Student: The target is a YagK/YfjJ domain-containing protein from Vibrio parahaemolyticus: MLSYYSKVTAVLVQLHQAQSTEDNKLLTRMIQKLKGKLKKHYKCEIGYFWVREQDKAESHHYHMVIMLNGHKCQQSTLVDKVVQEAWQSIHPDNFSFRVRNRIYRIHRNGNGHELRALRMRLSYMAKKEGKTEFSNYINVFRYSRLKNSAQ

The starting minibinder is: NEPRKIFNDLKAKLIAAFLDAIFYPSKKNIEKFRKAFEELRDFAKKYGFEVNLEGFKRTLEKLEKEFQ

Backbone model:
Amino acid sequence: MLSYYSKVTAVLVQLHQAQSTEDNKLLTRMIQKLKGKLKKHYKCEIGYFWVREQDKAESHHYHMVIMLNGHKCQQSTLVDKVVQEAWQSIHPDNFSFRVRNRIYRIHRNGNGHELRALRMRLSYMAKKEGKTEFSNYINVFRYSRLKNSAQ
Amino acid sequence: NEPRKIFNDLKAKLIAAFLDAIFYPSKKNIEKFRKAFEELRDFAKKYGFEVNLEGFKRTLEKLEKEFQ
Repeated sequence: MLSYYSKVTAVLVQLHQAQSTEDNKLLTRMIQKLKGKLKKHYKCEIGYFWVREQDKAESHHYHMVIMLNGHKCQQSTLVDKVVQEAWQSIHPDNFSFRVRNRIYRIHRNGNGHELRALRMRLSYMAKKEGKTEFSNYINVFRYSRLKNSAQ
Repeated sequence: NEPRKIFNDLKAKLIAAFLDAIFYPSKKNIEKFRKAFEELRDFAKKYGFEVNLEGFKRTLEKLEKEFQ
């Protein structure tokens, strides 16, 4: 990320899926919608990473971090709205939570505290018992490197 | 020595190494990412844990190609 962008805004969201599924196809479909809308608005590549939590009888959850060019996006408000809309478009009883301390602003020349906090939070979620799957998308790094982000 | 606990620890190790490599790419950080990836992959295969590592694999390969 930072070799391509000098600033990255990382937004953490928690997603509730109304009906548990064995695979993650519904989330993948939601991510395609989310990326399309955010790319159109922010005119930058969108990175993501998610972790699926242990399934429960009535539901399962994802924790997802969405990464954007920090020069284009400094607030999570629109990201949160687009996430909710995209997730509800998959199923009306799907919803997203705005978790505490959900915004991480990571700077190429920063002191590393924001990245450390993000690492700790995401690593903690991966240590939970149960079925855990994760995925990521990195094409944003290649575009950022070629463009040598705005700073 | 619980295989499930080790699996969870390896997932956390891989996520941490992945984040370091994508935010602060360097030969050292990319090598750490590769080692964490291979360790989790091999452990999951040996003990039958289900994990989808395709995204990490593609990310790792892109970083190795672009950084060299």

Tutor: All structures and binding changes here are computed, not measured.

Student: Binder L19, in helix 1, rests against target R119. Rate L19H: helps, hurts, or neutral?

Tutor: It hurts predicted binding, and the variant has no reliable placement. Leucine probably suits the hydrocarbon stretch of arginine better than a polar ring does.

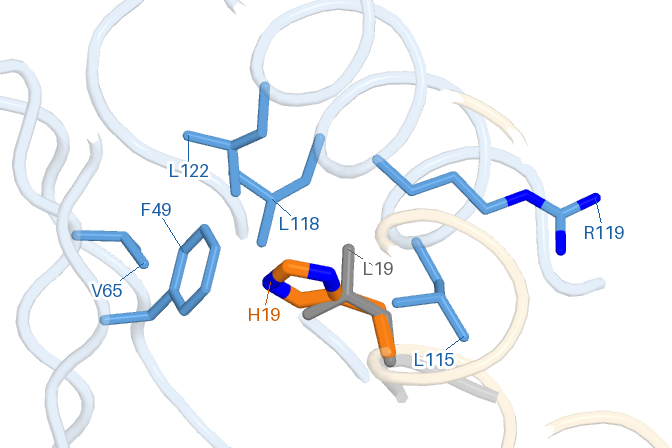
L19H near target L115, R119 and L122, with the old side chain gray, the new one orange and target residues blue. Each close-up shows one of several predicted models, with close polar atoms joined by dashes; the description keeps to bonds found in a majority of the models.

Student: Binder F23 sits among target M1, L2, V8, M67, I106 and L115, while F56 in helix 3 meets target F49 and F134. Would F23M+F56K be a step backward?

Tutor: Yes, modelled binding worsens, and the docking is uncertain. Both mutations remove aromatic rings from hydrophobic surroundings, so either could be responsible.

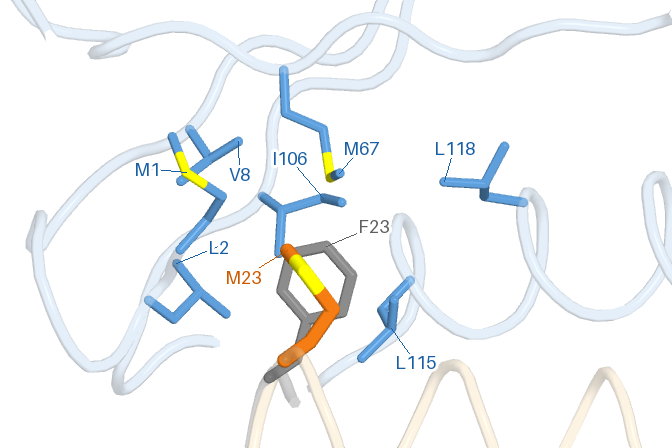
F23M with target V8, M67, I106 and L115.

Student: Binder K11 hydrogen-bonds to target T132 and the A126 backbone, and touches F134. F18 meets target N136, D20 forms a salt bridge with target R119, and E50 lies near the like-charged target E133. Does K11E+F18Y+D20E+E50P hold the target more firmly than the parent?

Tutor: No, less firmly by prediction, with no trustworthy arrangement. Glutamate cannot donate lysine's hydrogen bonds, which makes K11E a suspect, but the mutations cannot be separated.

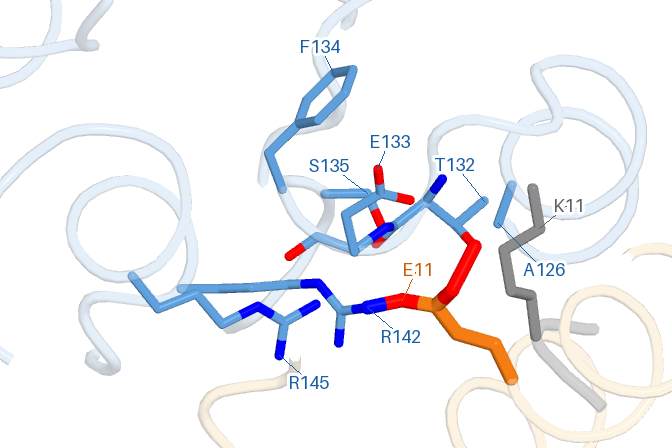
K11E with target A126, T132, E133 and F134.

Student: Back to binder F56, against target F49 and F134. Does F56Q alone help, hurt, or do neither?

Tutor: It is predicted to be neutral. Glutamine only grazes target F134 and S135, so the ring seems dispensable. That casts suspicion on F23M earlier, although lysine at 56 might be less tolerable than glutamine.

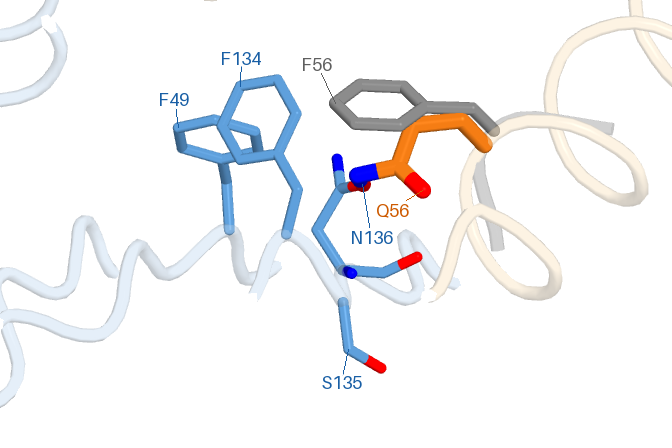
F56Q with target F49, F134 and S135.

Student: Binder R4, early in helix 1, has no lasting target contact. Would R4K set us back?

Tutor: No, in the model it is more like standing still. Lysine keeps the charge and just brushes target G130, so this position probably contributes little.

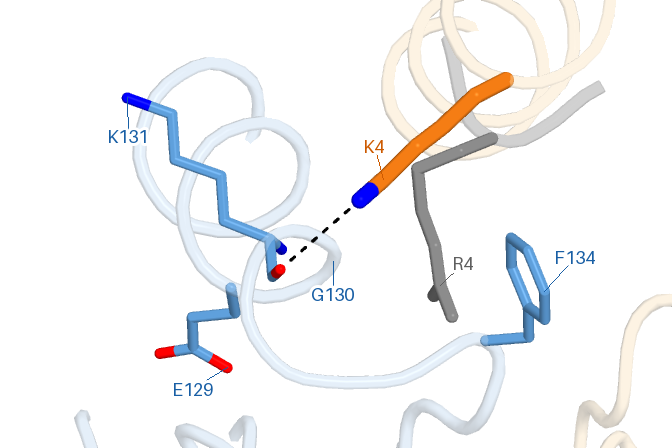
R4K near target E129, G130 and K131.

Student: Binder L19 leans on target R119, and F23 occupies the hydrophobic cluster around target M67. I'm curious whether L19M+F23Q binds more firmly.

Tutor: No, predicted binding is far weaker, and the placement is unreliable. A polar amide likely fits that cluster poorly, though L19M may contribute.

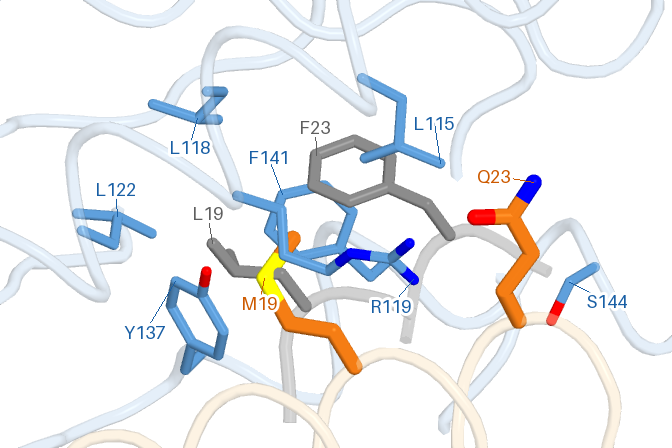
L19M+F23Q with target L115, L118, R119 and L122.

Student: Binder I15 contacts target F49 and L122, and F23 sits in its cluster. In helix 3, G55 skims target N136 and K62 hydrogen-bonds to target N139. How do you rate I15N+F23Y+G55Q+K62W?

Tutor: It hurts badly in the prediction, and no convincing complex emerges. Asparagine and tyrosine both bring polar groups into greasy sites, a plausible cost, but none of these mutations is isolated.

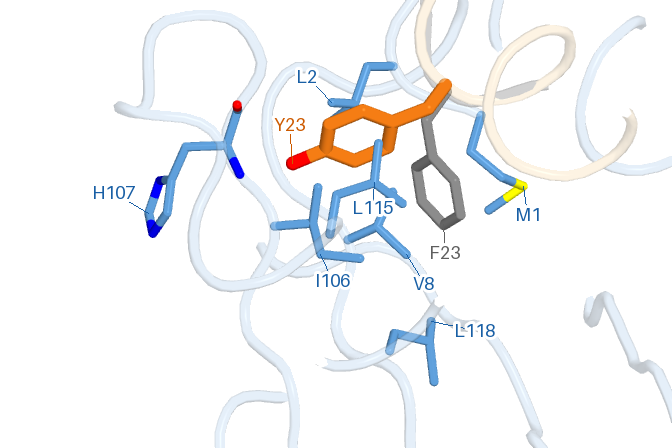
F23Y, with the variant laid onto the parent's pose, near target V8, I106 and L115.

Student: Binder E66, late in helix 3, has only a glancing contact with target R142. Is E66Y a step backward?

Tutor: No, computed binding stays about level. Tyrosine reaches target L2 and hydrogen-bonds to the A150 backbone. The binder shifts, gaining contacts with target V140 and Y143, while its K11, L53 and F56 leave target F134. Gains and losses may cancel.

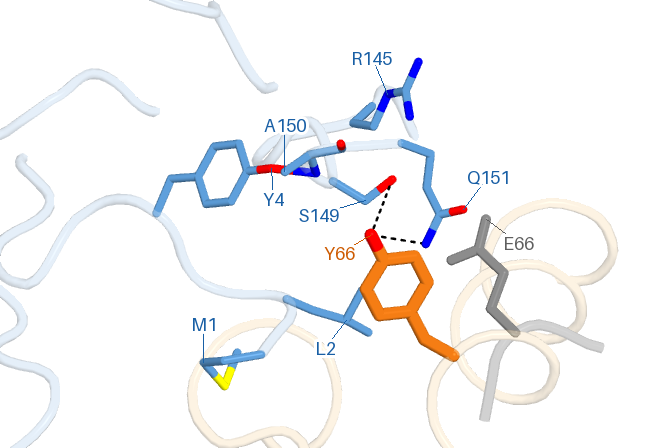
E66Y with target L2, Y4 and A150.

Student: Binder I15 touches target F49 and L122, F18 meets N136, F23 fills its cluster, and P25 in the following loop touches target S3. Does I15M+F18L+F23Q+P25V tighten the hold?

Tutor: No, it is predicted to loosen greatly, leaving the docking unresolved. Both variants containing F23Q fare very poorly, which implicates that mutation without proving it responsible.

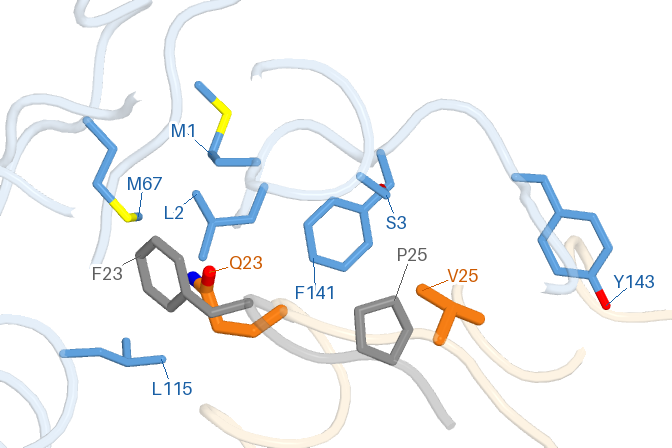
F23Q and P25V with target M1, L2, S3 and M67.

Student: Binder K62 hydrogen-bonds to target N139, and E66 grazes target R142. Rate K62R+E66L.

Tutor: Neutral, by prediction. Both new side chains lie against target Y143, while binder L53 loses target F134. This end of helix 3 seems to accept different chemistries without benefit.

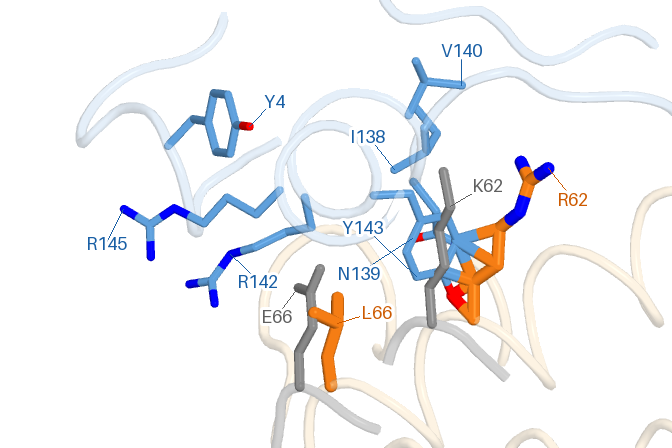
K62R+E66L with target N139, R142 and Y143.

Student: Binder D20 lies against target R119 and forms a salt bridge with it. Would D20Q be a step backward?

Tutor: No, a predicted step forward, and this variant becomes the parent. Glutamine hydrogen-bonds to R119 and still lies against it. Binder A16 gains a backbone hydrogen bond to R119 and I15 reaches target S123, while K11 loses target A126 and A12 its hydrogen bond to S123. The longer, neutral side chain may let the helix settle more favorably.

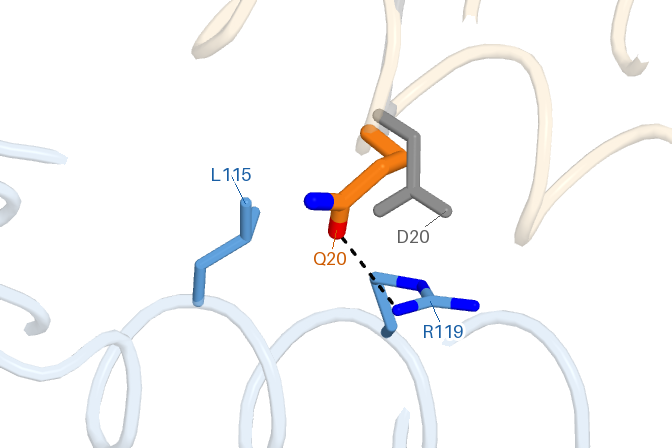
D20Q with target L115 and R119.

Student: In this parent, binder A12 touches target S123 and K127. Y24 contacts target R108 and L115 and hydrogen-bonds to the H107 backbone. E50 has no stable partner, and T59 hydrogen-bonds to target N136. Is A12V+Y24F+E50D+T59L bound more firmly?

Tutor: No, less firmly in the model. V12 keeps the same neighbors, F24 meets target L2 and L115, D50 reaches K131, and L59 reaches I138. The hydrogen bonds from 24 and 59 disappear, and binder N8, I15 and Q20 lose packing. Valine might crowd helix 1 off the target, but the cause is unresolved.

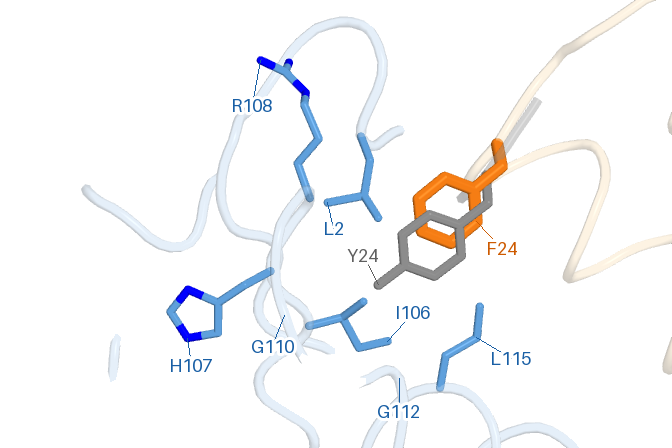
Y24F with target L2, H107, R108 and L115.

Student: Binder A12 faces target S123 and K127, and Q20 hydrogen-bonds to R119. E66 now hydrogen-bonds to target Y4 and touches Y143, while F67 contacts target L2 and Y143. Does A12S+Q20F+E66Q+F67S help or hurt?

Tutor: It hurts predicted binding severely, and the binder shifts. S12 gains a backbone hydrogen bond to target S123, Q66 meets V140, and S67 has no lasting contact. F20 lies against target L115 and R119, but the hydrogen bonds from 16 and 20 to R119 are gone. Losing those and the F67 ring could both matter.

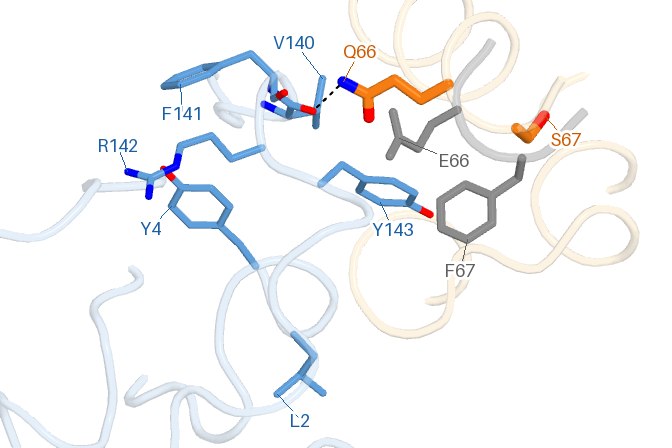
E66Q and F67S with target L2, Y4, V140 and Y143.

Student: Binder I22, near the end of helix 1, rests on target I138. Would I22T be a setback?

Tutor: Yes, expected binding worsens. Threonine still touches I138 and makes a backbone hydrogen bond with target M1, while at target S123, binder A12 gains a hydrogen bond and I15 loses contact. A smaller, more polar side chain probably covers I138 less well.

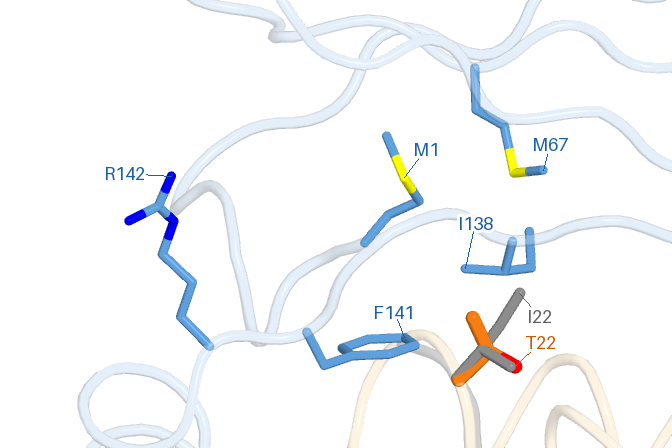
I22T with target M1, M67 and I138.

Student: Binder I15 contacts target F49, L122, S123 and F134, while E54 in helix 3 has no steady partner. Does I15V+E54S leave the target more firmly bound?

Tutor: Yes, more firmly by prediction, so both mutations carry forward. Valine keeps those neighbors and adds target A126, and binder K11 regains its hydrogen bond to the A126 backbone. A smaller hydrophobe may let the helix sit closer. S54 finds no steady partner either, but its contribution cannot be excluded.

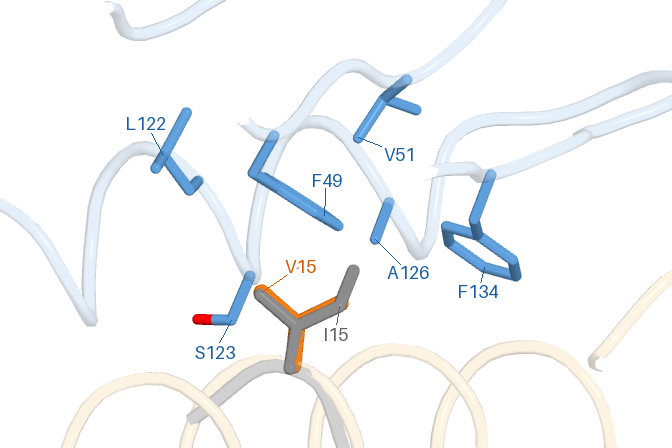
I15V with target F49, L122, S123, A126 and F134.

Student: Binder K5 has no regular target contact, and N52 brushes target F134. Y24 touches target L2, R108 and L115 and hydrogen-bonds to the H107 backbone, while T59 hydrogen-bonds to target N136. Rate K5E+Y24L+N52D+T59V.

Tutor: It helps predicted binding, and all are kept. L24 retains target R108 and L115, V59 rests on I138, D52 skims F134 and N136, and E5 remains unpartnered. The hydrogen bonds from 24 and 59 vanish here too, so they seem inessential. Compact hydrophobes or added negative charge may suit this arginine- and lysine-bearing surface, but the contacts single out no cause.

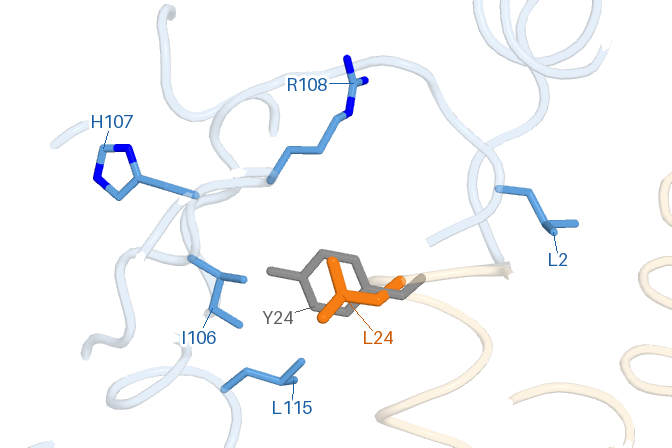
Y24L with target H107, R108 and L115.

Student: Which design is best overall?

Tutor: This last variant, with a confidently modelled interface and far better predicted binding than the start. It carries K5E+I15V+D20Q+Y24L+N52D+E54S+T59V: NEPREIFNDLKAKLVAAFLQAIFLPSKKNIEKFRKAFEELRDFAKKYGFEVDLSGFKRVLEKLEKEFQ

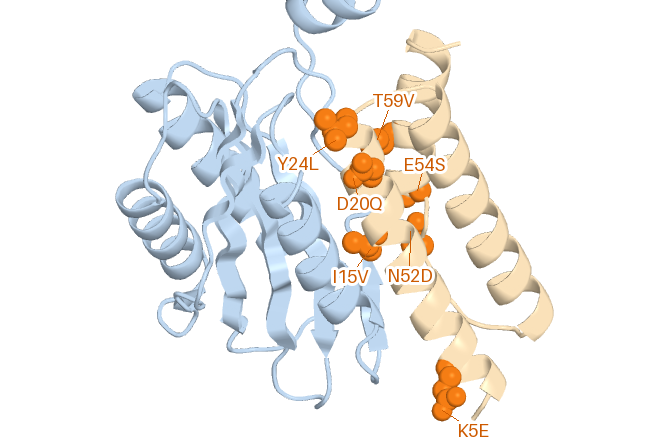
The final complex, with the target pale blue, the binder pale orange and side chains differing from the start as orange spheres.

Student: What does this target want from a binder?

Tutor: The predictions favor hydrophobic side chains along helix 1: compact V15 against target F49, L122 and A126, L19 beside R119 and L122, I22 near M1 and M67, and F23 among V8, M67, I106 and L115. Around them, they favor neutral Q20 hydrogen-bonding to target R119, and keep K11 for target A126 and T132 and small A12 facing S123. Binder L24 against target L115 and V59 against I138 also fit, though their support comes only from a combined variant. Positions 4, 56, 62 and 66 look more forgiving.

The predictions argue against histidine at 19, threonine at 22 and, less directly, polar groups at 15 or an aromatic ring at 20. Replacing F23 looks especially risky, since every variant that does so fares worse, although always with other mutations alongside.